# A nanobody against a putative gamma-glutamylcyclotransferase

The chemical problem at this site was to cover aromatic and aliphatic side chains while also satisfying the charges and backbone groups scattered among them. Burying a nonpolar surface is generally favorable, but burying a polar group strips away its water, a cost that a well-placed partner must repay. The target was a putative gamma-glutamylcyclotransferase from Planctomycetota, and the binder was a nanobody of 113 residues. All structures and effects on binding described here were computed, and none was measured in a laboratory.

Target sequence: MNLFTYGSLMFDEVWSRLVHGAYVKRAARLRGFARRRVQGDVYPVIVRSHDGDWVDGVVYFDIDPDDLRRLDLFEADAYDRQSHVILVEGCEEHWADAYVLKDGYRHMIHDCQWDPQWFEREALPIFLGNYRGFH

Starting nanobody: DVQLVESGGGLVQPGGSLRLSCAASESLSPFNSMAWYRQGPGEQRELVAVITLSGNSDYADSVKGRFTISRDNAKNMVYLLMSNLRPEDTAVYYCNRLLHGPWGQGTQVTVSS

The two are predicted to dock like this:
Amino acid sequence: MNLFTYGSLMFDEVWSRLVHGAYVKRAARLRGFARRRVQGDVYPVIVRSHDGDWVDGVVYFDIDPDDLRRLDLFEADAYDRQSHVILVEGCEEHWADAYVLKDGYRHMIHDCQWDPQWFEREALPIFLGNYRGFH
Amino acid sequence: DVQLVESGGGLVQPGGSLRLSCAASESLSPFNSMAWYRQGPGEQRELVAVITLSGNSDYADSVKGRFTISRDNAKNMVYLLMSNLRPEDTAVYYCNRLLHGPWGQGTQVTVSS
């Protein structure tokens, strides 16, 4: 199973604290979704949008089931993990799962766009607390 | 910002039990799993247990079968029930959102005869 990521999981600093395996990753795009910021938090969500919208992200290939469980625990309860077709490096179609905001939580979307560069600058230091993950 | 306060630590004999509490200042988010961490003397802080808002959980191998994470969403509480405690469980225990800092004061657990 492949996983398309569009937020915090795109960054090695977050990813490496959650998963035990090593995975091939590539730049990818997801059509028909919009990425927005969550009210009161640093995370983005994606929601269904019109076909002209795209979300830029990263796909990780062939995720091990144990690591998928760790990723699901990190994403918690606000998302449904859904299968969608993605475009890898602009040219290859693949199936991948993505964490899509549950309809019941649409009220938590902020008006502001989510910016990966802002997240890297402002939010990643919060995640970089000194600790060991599960071992 | 949610404020998190740990309590319930103390001195206990090997084989004993303790229940740690984590009080949150407001309702916990469906976007964040809650976690217990610990830091022993001279050691790096380590993740002990994780729980989602809906109750899905996981544990470090060293505590599986002895520790139970739980939560009471109506009271904004997260708990860690520690059973069959061992000297190596001696640490300061911290509650936080998964992958988040900064850290509070924590609560000291000492397992000694």

Residues were numbered sequentially along each chain, without an antibody numbering scheme. In the starting model, the binder loops CDR1 and CDR2 met the target around D77 and A78, while CDR3 lay against target F74, F127 and Y131. The binder framework also took part, covering the target's C-terminal tail. Each variant was made from the best design so far, the incumbent, and compared with it.

## CDR1 and CDR2

Carrying S33→Y in CDR1, the binder was predicted to bind far worse than the incumbent, here the starting design. The serine had hydrogen-bonded to the target backbone at L73, whereas the tyrosine variant could not be placed reliably. Tyrosine also has a hydroxyl, but holds it at the far end of a bulky ring, probably too far out to make the same bond. S33 stayed.

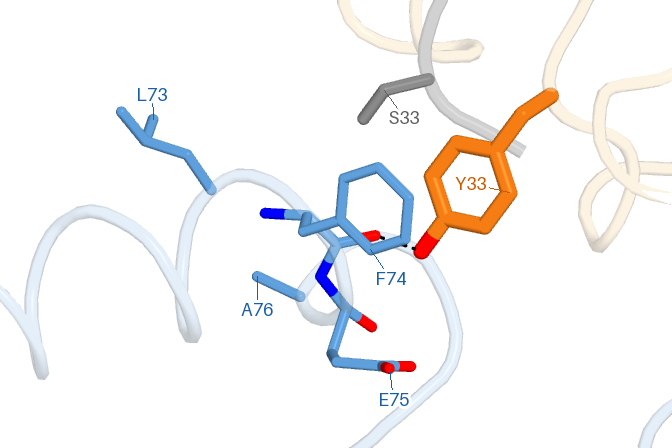
S33→Y beside target L73, F74, E75 and A76, with the old side chain in gray, the new one in orange and target residues in blue. Throughout, dashed lines are the polar contacts of just the one model drawn; the text follows the consensus of the predictions, so the two can differ.

For the binder carrying N32→F in CDR1, the predicted association was favored over that of the incumbent. The asparagine had only grazed target D41, Y43 and A76, and the phenylalanine was similarly marginal against D41 and A76. These contacts did not explain the gain, although the ring may have helped to shape the loop. This variant became the incumbent.

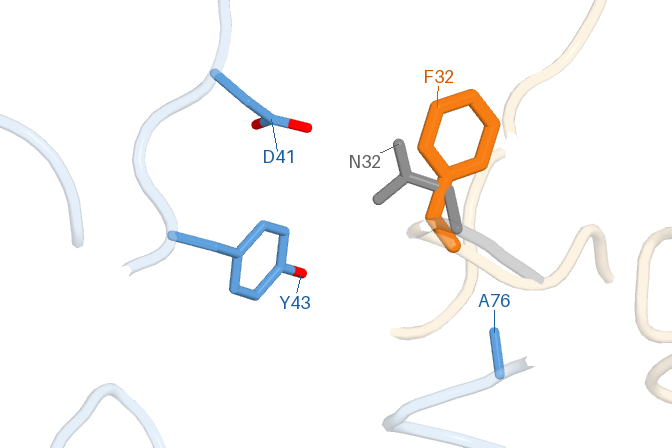
N32→F with target D41, Y43 and A76.

Variant Y59→G, in CDR2, was computed to be roughly on par with the incumbent. The tyrosine had brushed target F134, and glycine made no lasting contact. Elsewhere, binder L98 gained packing against target F134 as binder A60 lost it, and binder D58 parted from target L73. The tyrosine ring appeared to contribute little, but removing it brought no advantage, so Y59 was retained.

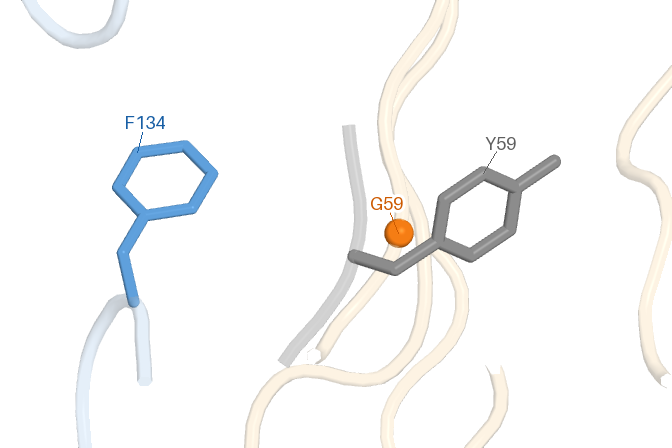
Y59→G with target F134.

## CDR3 and the target's L73–D77 stretch

The L99→P variant, in CDR3, showed greatly reduced binding in the prediction. Leucine had nestled among target R17, L18, F74, F127 and Y131, with a backbone hydrogen bond to Y131. Proline kept F74 and F127 and added Y43, but lost the rest. Binder Y37 and R45 also let go of target Y131, and new hydrogen bonds from binder H100 to target D41 and N130 did not compensate. Proline's shorter reach was a likely cause, perhaps compounded by its constrained backbone and missing amide hydrogen. L99 was kept.

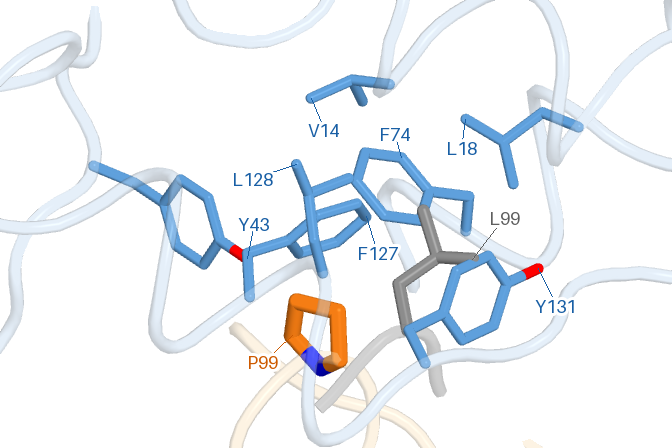
L99→P among target L18, Y43, F74, F127 and Y131.

Carrying L53→P in CDR2, the binder was expected to bind worse than the incumbent. The leucine's backbone had hydrogen-bonded to target D77, while proline simply rested against A76 and D77. Packing of binder P30 on target D77 and of binder D58 on target L73 also disappeared. Because proline has no backbone NH, it plausibly deprived the aspartate of a donor. The mutation was dropped.

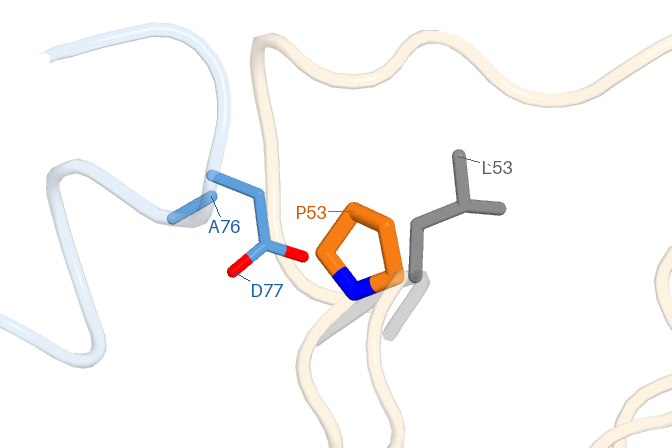
L53→P beside target A76 and D77.

For the binder carrying L99→V, the modelled association was strongly disfavored relative to the incumbent. Valine still touched target F74, F127 and Y131, but no longer reached R17 or L18, and the backbone hydrogen bond to Y131 was gone. Binder Y37 and R45 again lost target Y131. Since valine has an ordinary backbone NH, the two mutations at this position together suggested that leucine's length and shape mattered, beyond being nonpolar. The incumbent stood.

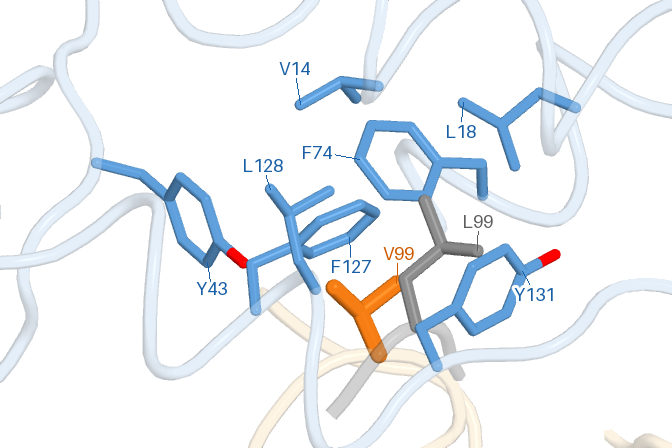
L99→V among target V14, L18, F74, F127 and Y131.

Variant S33→D was predicted to be a far looser binder than the incumbent. In place of the serine's hydrogen bond to the backbone of target L73, there was no dependable arrangement of the complex. Aspartate is much smaller than tyrosine, but it is charged and normally cannot donate a hydrogen bond from its side chain. Both results fitted a need for a small, neutral donor, and S33 remained.

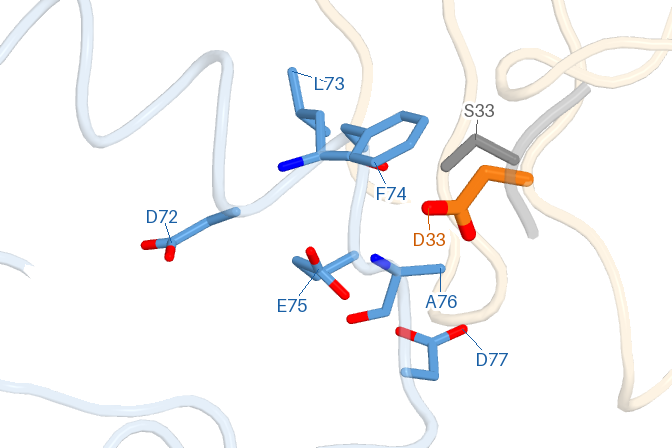
S33→D laid onto the earlier design's pose, with target residues D72 through D77.

The G101→K variant, in CDR3, showed improved predicted binding. In the incumbent, glycine had only skimmed target I126 and F127. Lysine packed against both and made a backbone-to-backbone hydrogen bond with I126, a bond also seen in the starting model. Target L128 gained a backbone hydrogen bond with binder L99 and packing from binder Y37. No salt bridge appeared, so the benefit probably came from lysine's long hydrocarbon stem and a better-seated loop. The new incumbent carried N32→F and G101→K.

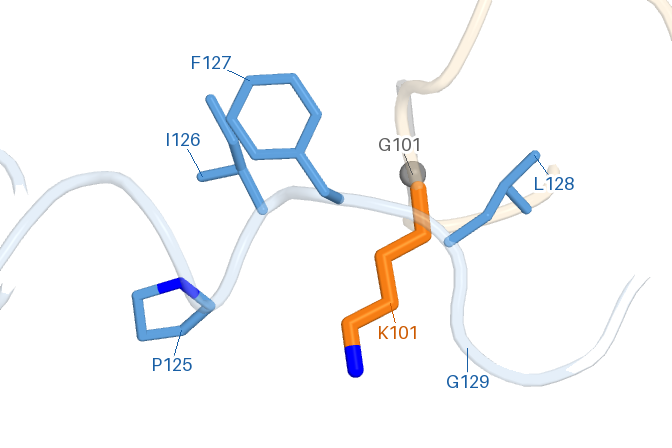
G101→K alongside target P125, I126, F127, L128 and G129.

Carrying S54→I in CDR2, the binder was computed to bind far worse than the incumbent. Serine had held target D77 through both its backbone and its hydroxyl, and with isoleucine no trustworthy pose emerged. A branched hydrocarbon cannot replace that hydroxyl and may have crowded the carboxylate. S54 was retained.

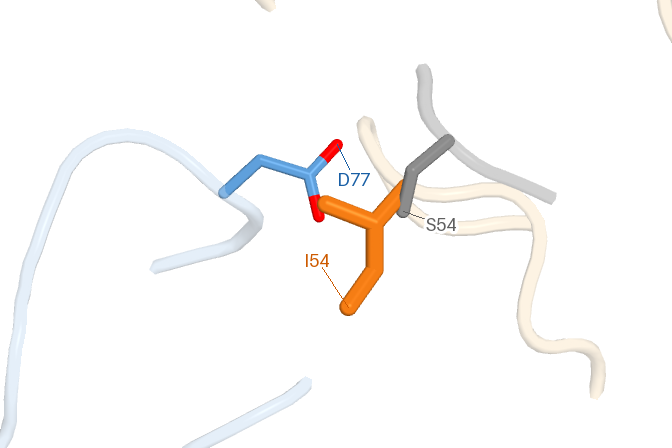
S54→I laid onto the earlier design's pose, next to target D77.

## CDR1 and the base of CDR3

For the binder carrying F32→L, the predicted association was much less favorable than the incumbent's. Phenylalanine had made only glancing contact with target D41 and A76, yet the leucine variant had no well-defined placement. Direct contacts again offered no explanation. With phenylalanine ahead of both asparagine and leucine, the ring's shape may have supported CDR1 in a way that nonpolar character alone could not. F32 stayed.

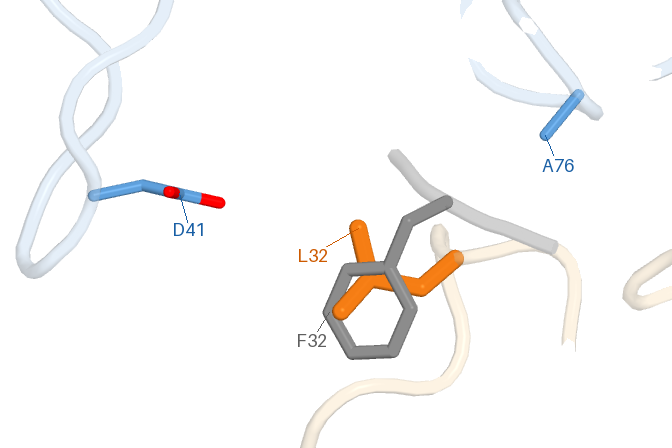
F32→L laid onto the earlier design's pose, with target D41 and A76.

Variant P30→V, in CDR1, was modelled as much looser than the incumbent. Proline had made backbone-to-backbone hydrogen bonds with target D77 and A78 and packed against those residues and Y105. With valine, the binding geometry became uncertain. Proline's ring restricts the main chain and probably held this part of the loop in position for those bonds. The mutation was set aside.

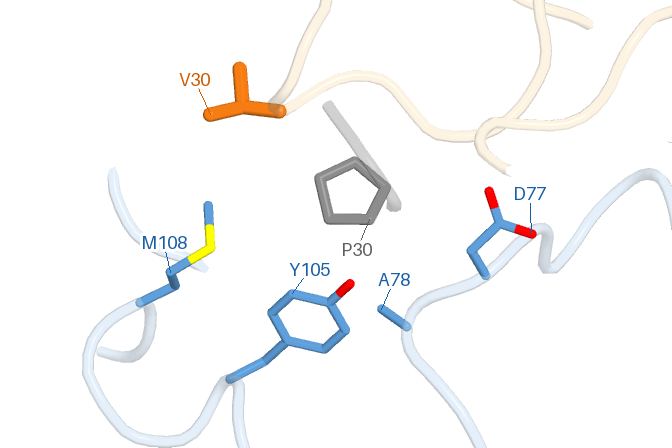
P30→V laid onto the earlier design's pose, with target D77, A78, Y105 and M108.

The F31→M variant, in CDR1, showed essentially unchanged binding in the prediction. Methionine lay against target V38, A78, Y79, L101 and M108, just as phenylalanine had. This largely nonpolar pocket seemed to accept a flexible thioether of similar bulk in place of an aromatic ring. With no gain, the incumbent kept F31.

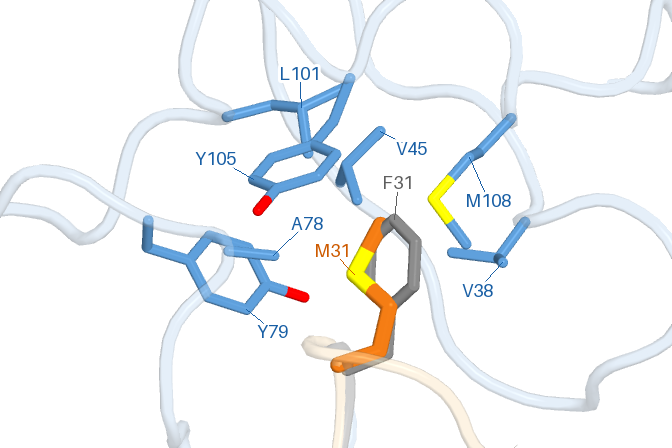
F31→M among target V38, A78, Y79, L101 and M108.

Carrying R97→E at the base of CDR3, the binder was predicted to bind far worse than the incumbent. Arginine had formed a salt bridge with target D41, whereas glutamate found no stable partner. Binder W103 gained contact with target Y131, but binder Y37, Q44 and T52 lost their packing on target L128, Y131 and A76, respectively. Reversing the charge likely turned attraction into repulsion and disturbed the wider interface. R97 was kept.

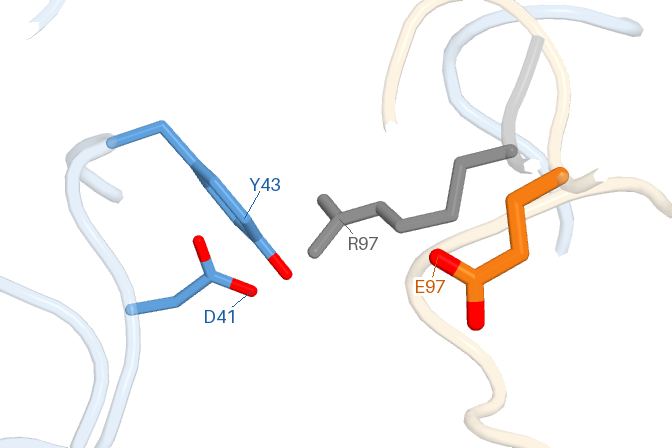
R97→E with target D41 and Y43.

For the binder carrying S33→R, the computed association was heavily disfavored relative to the incumbent. Once more, replacing the serine that bonded to the backbone of target L73 left no credible pose. Arginine can donate hydrogen bonds, so that ability alone appeared insufficient. The position probably required a short side chain with its donor close to the main chain, and S33 stayed.

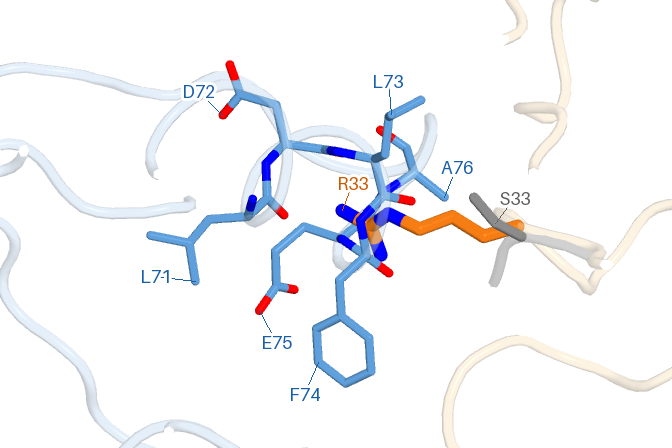
S33→R laid onto the earlier design's pose, with target residues L71 through A76.

Variant P30→Y was expected to bind far more loosely than the incumbent. Proline's backbone bonds to target D77 and A78 and its packing on Y105 gave way to a complex that could not be modelled with confidence. A large aromatic residue had fared poorly, as had the compact valine, which supported the inference that proline's backbone constraint was what counted. P30 remained.

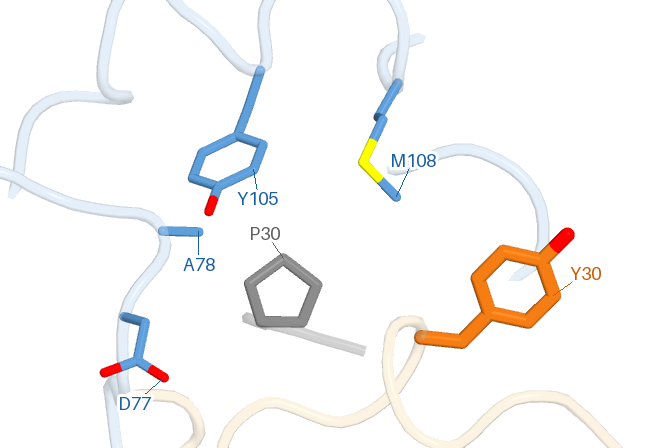
P30→Y laid onto the earlier design's pose, with target D77, A78, Y105 and M108.

## CDR3 against target F74 and P125–L128

The H100→I variant showed improved binding in the model. Histidine had hydrogen-bonded to target Y43 and packed on Y43, I126 and F127. Isoleucine kept only I126 and F127, while in CDR1 binder P30 gained contact with target M108. A nonpolar side chain may have suited I126 and F127 better and cost less to remove from water, though the contacts alone did not settle the cause. The mutation joined N32→F and G101→K in the incumbent.

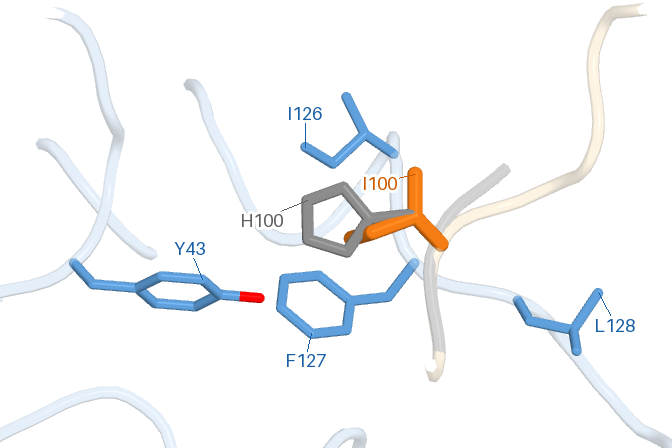
H100→I with target Y43, I126, F127 and L128.

Carrying L98→V, the binder was predicted to bind much worse than the incumbent. Both residues packed on target F74, and the only contact lost was between binder T52 and target A76. So small a change did not readily account for so large a drop. Valine is shorter and branches nearer the backbone, which may have altered the fit or the loop's shape. L98 was retained.

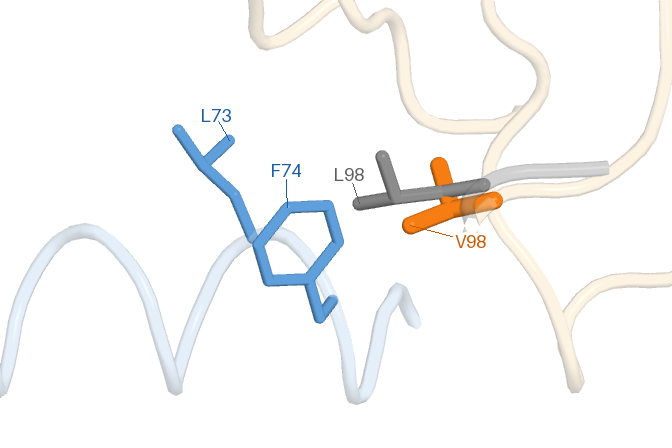
L98→V beside target L73 and F74.

For the binder carrying K101→L, the predicted association was disfavored relative to the incumbent. Leucine preserved the backbone bond with target I126 and the packing on L128. It lost lysine's hydrogen bond to the backbone of target P125, along with the packing on I126 and F127. Lysine's advantage over both glycine and leucine thus seemed to lie in combining a long stem with a polar tip. K101 stayed.

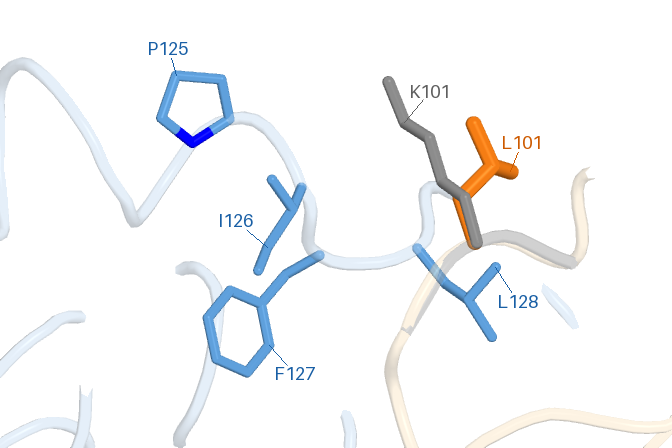
K101→L alongside target P125, I126, F127 and L128.

## The whole interface

The best design overall carried N32→F, H100→I and G101→K. It was predicted to bind far better than the starting nanobody, and its interface was modelled with confidence.

Final nanobody: DVQLVESGGGLVQPGGSLRLSCAASESLSPFFSMAWYRQGPGEQRELVAVITLSGNSDYADSVKGRFTISRDNAKNMVYLLMSNLRPEDTAVYYCNRLLIKPWGQGTQVTVSS

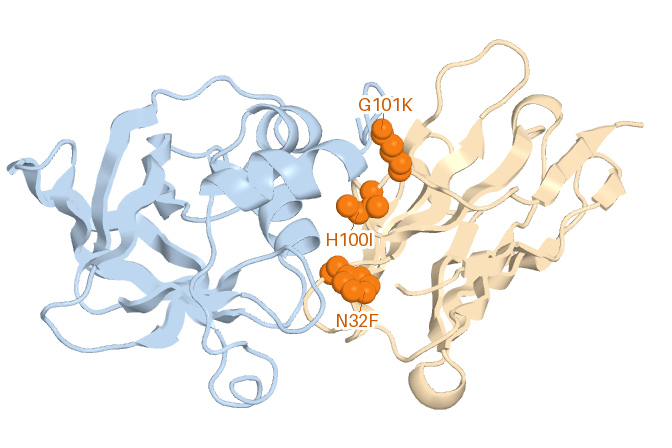
The whole final complex, with the target in pale blue, the binder in pale orange and the side chains that differ from the start as orange spheres.

At the polar contacts, the predictions favored closely matched partners: a small hydroxyl at binder position 33 for the backbone of target L73, an available backbone NH at 53 and a serine at 54 for target D77, and a positive arginine at 97 for target D41. In CDR1 they also favored proline at 30, a large nonpolar residue at 31, where phenylalanine and methionine served about equally, and phenylalanine at 32 despite its scant contact. The side chain at binder position 59 appeared dispensable.

In CDR3, the predictions favored leucines at 98 and 99 against target F74, with the latter reaching on to R17 and L18. Isoleucine at 100 suited target I126 and F127, and lysine at 101 both packed along that segment and bonded to its backbone. The changes they argued against were shortening either leucine, placing proline at 53 or 99, removing it from 30, exchanging the serines at 33 and 54 for larger side chains, reversing the charge at 97, and substituting leucine at 32 or 101.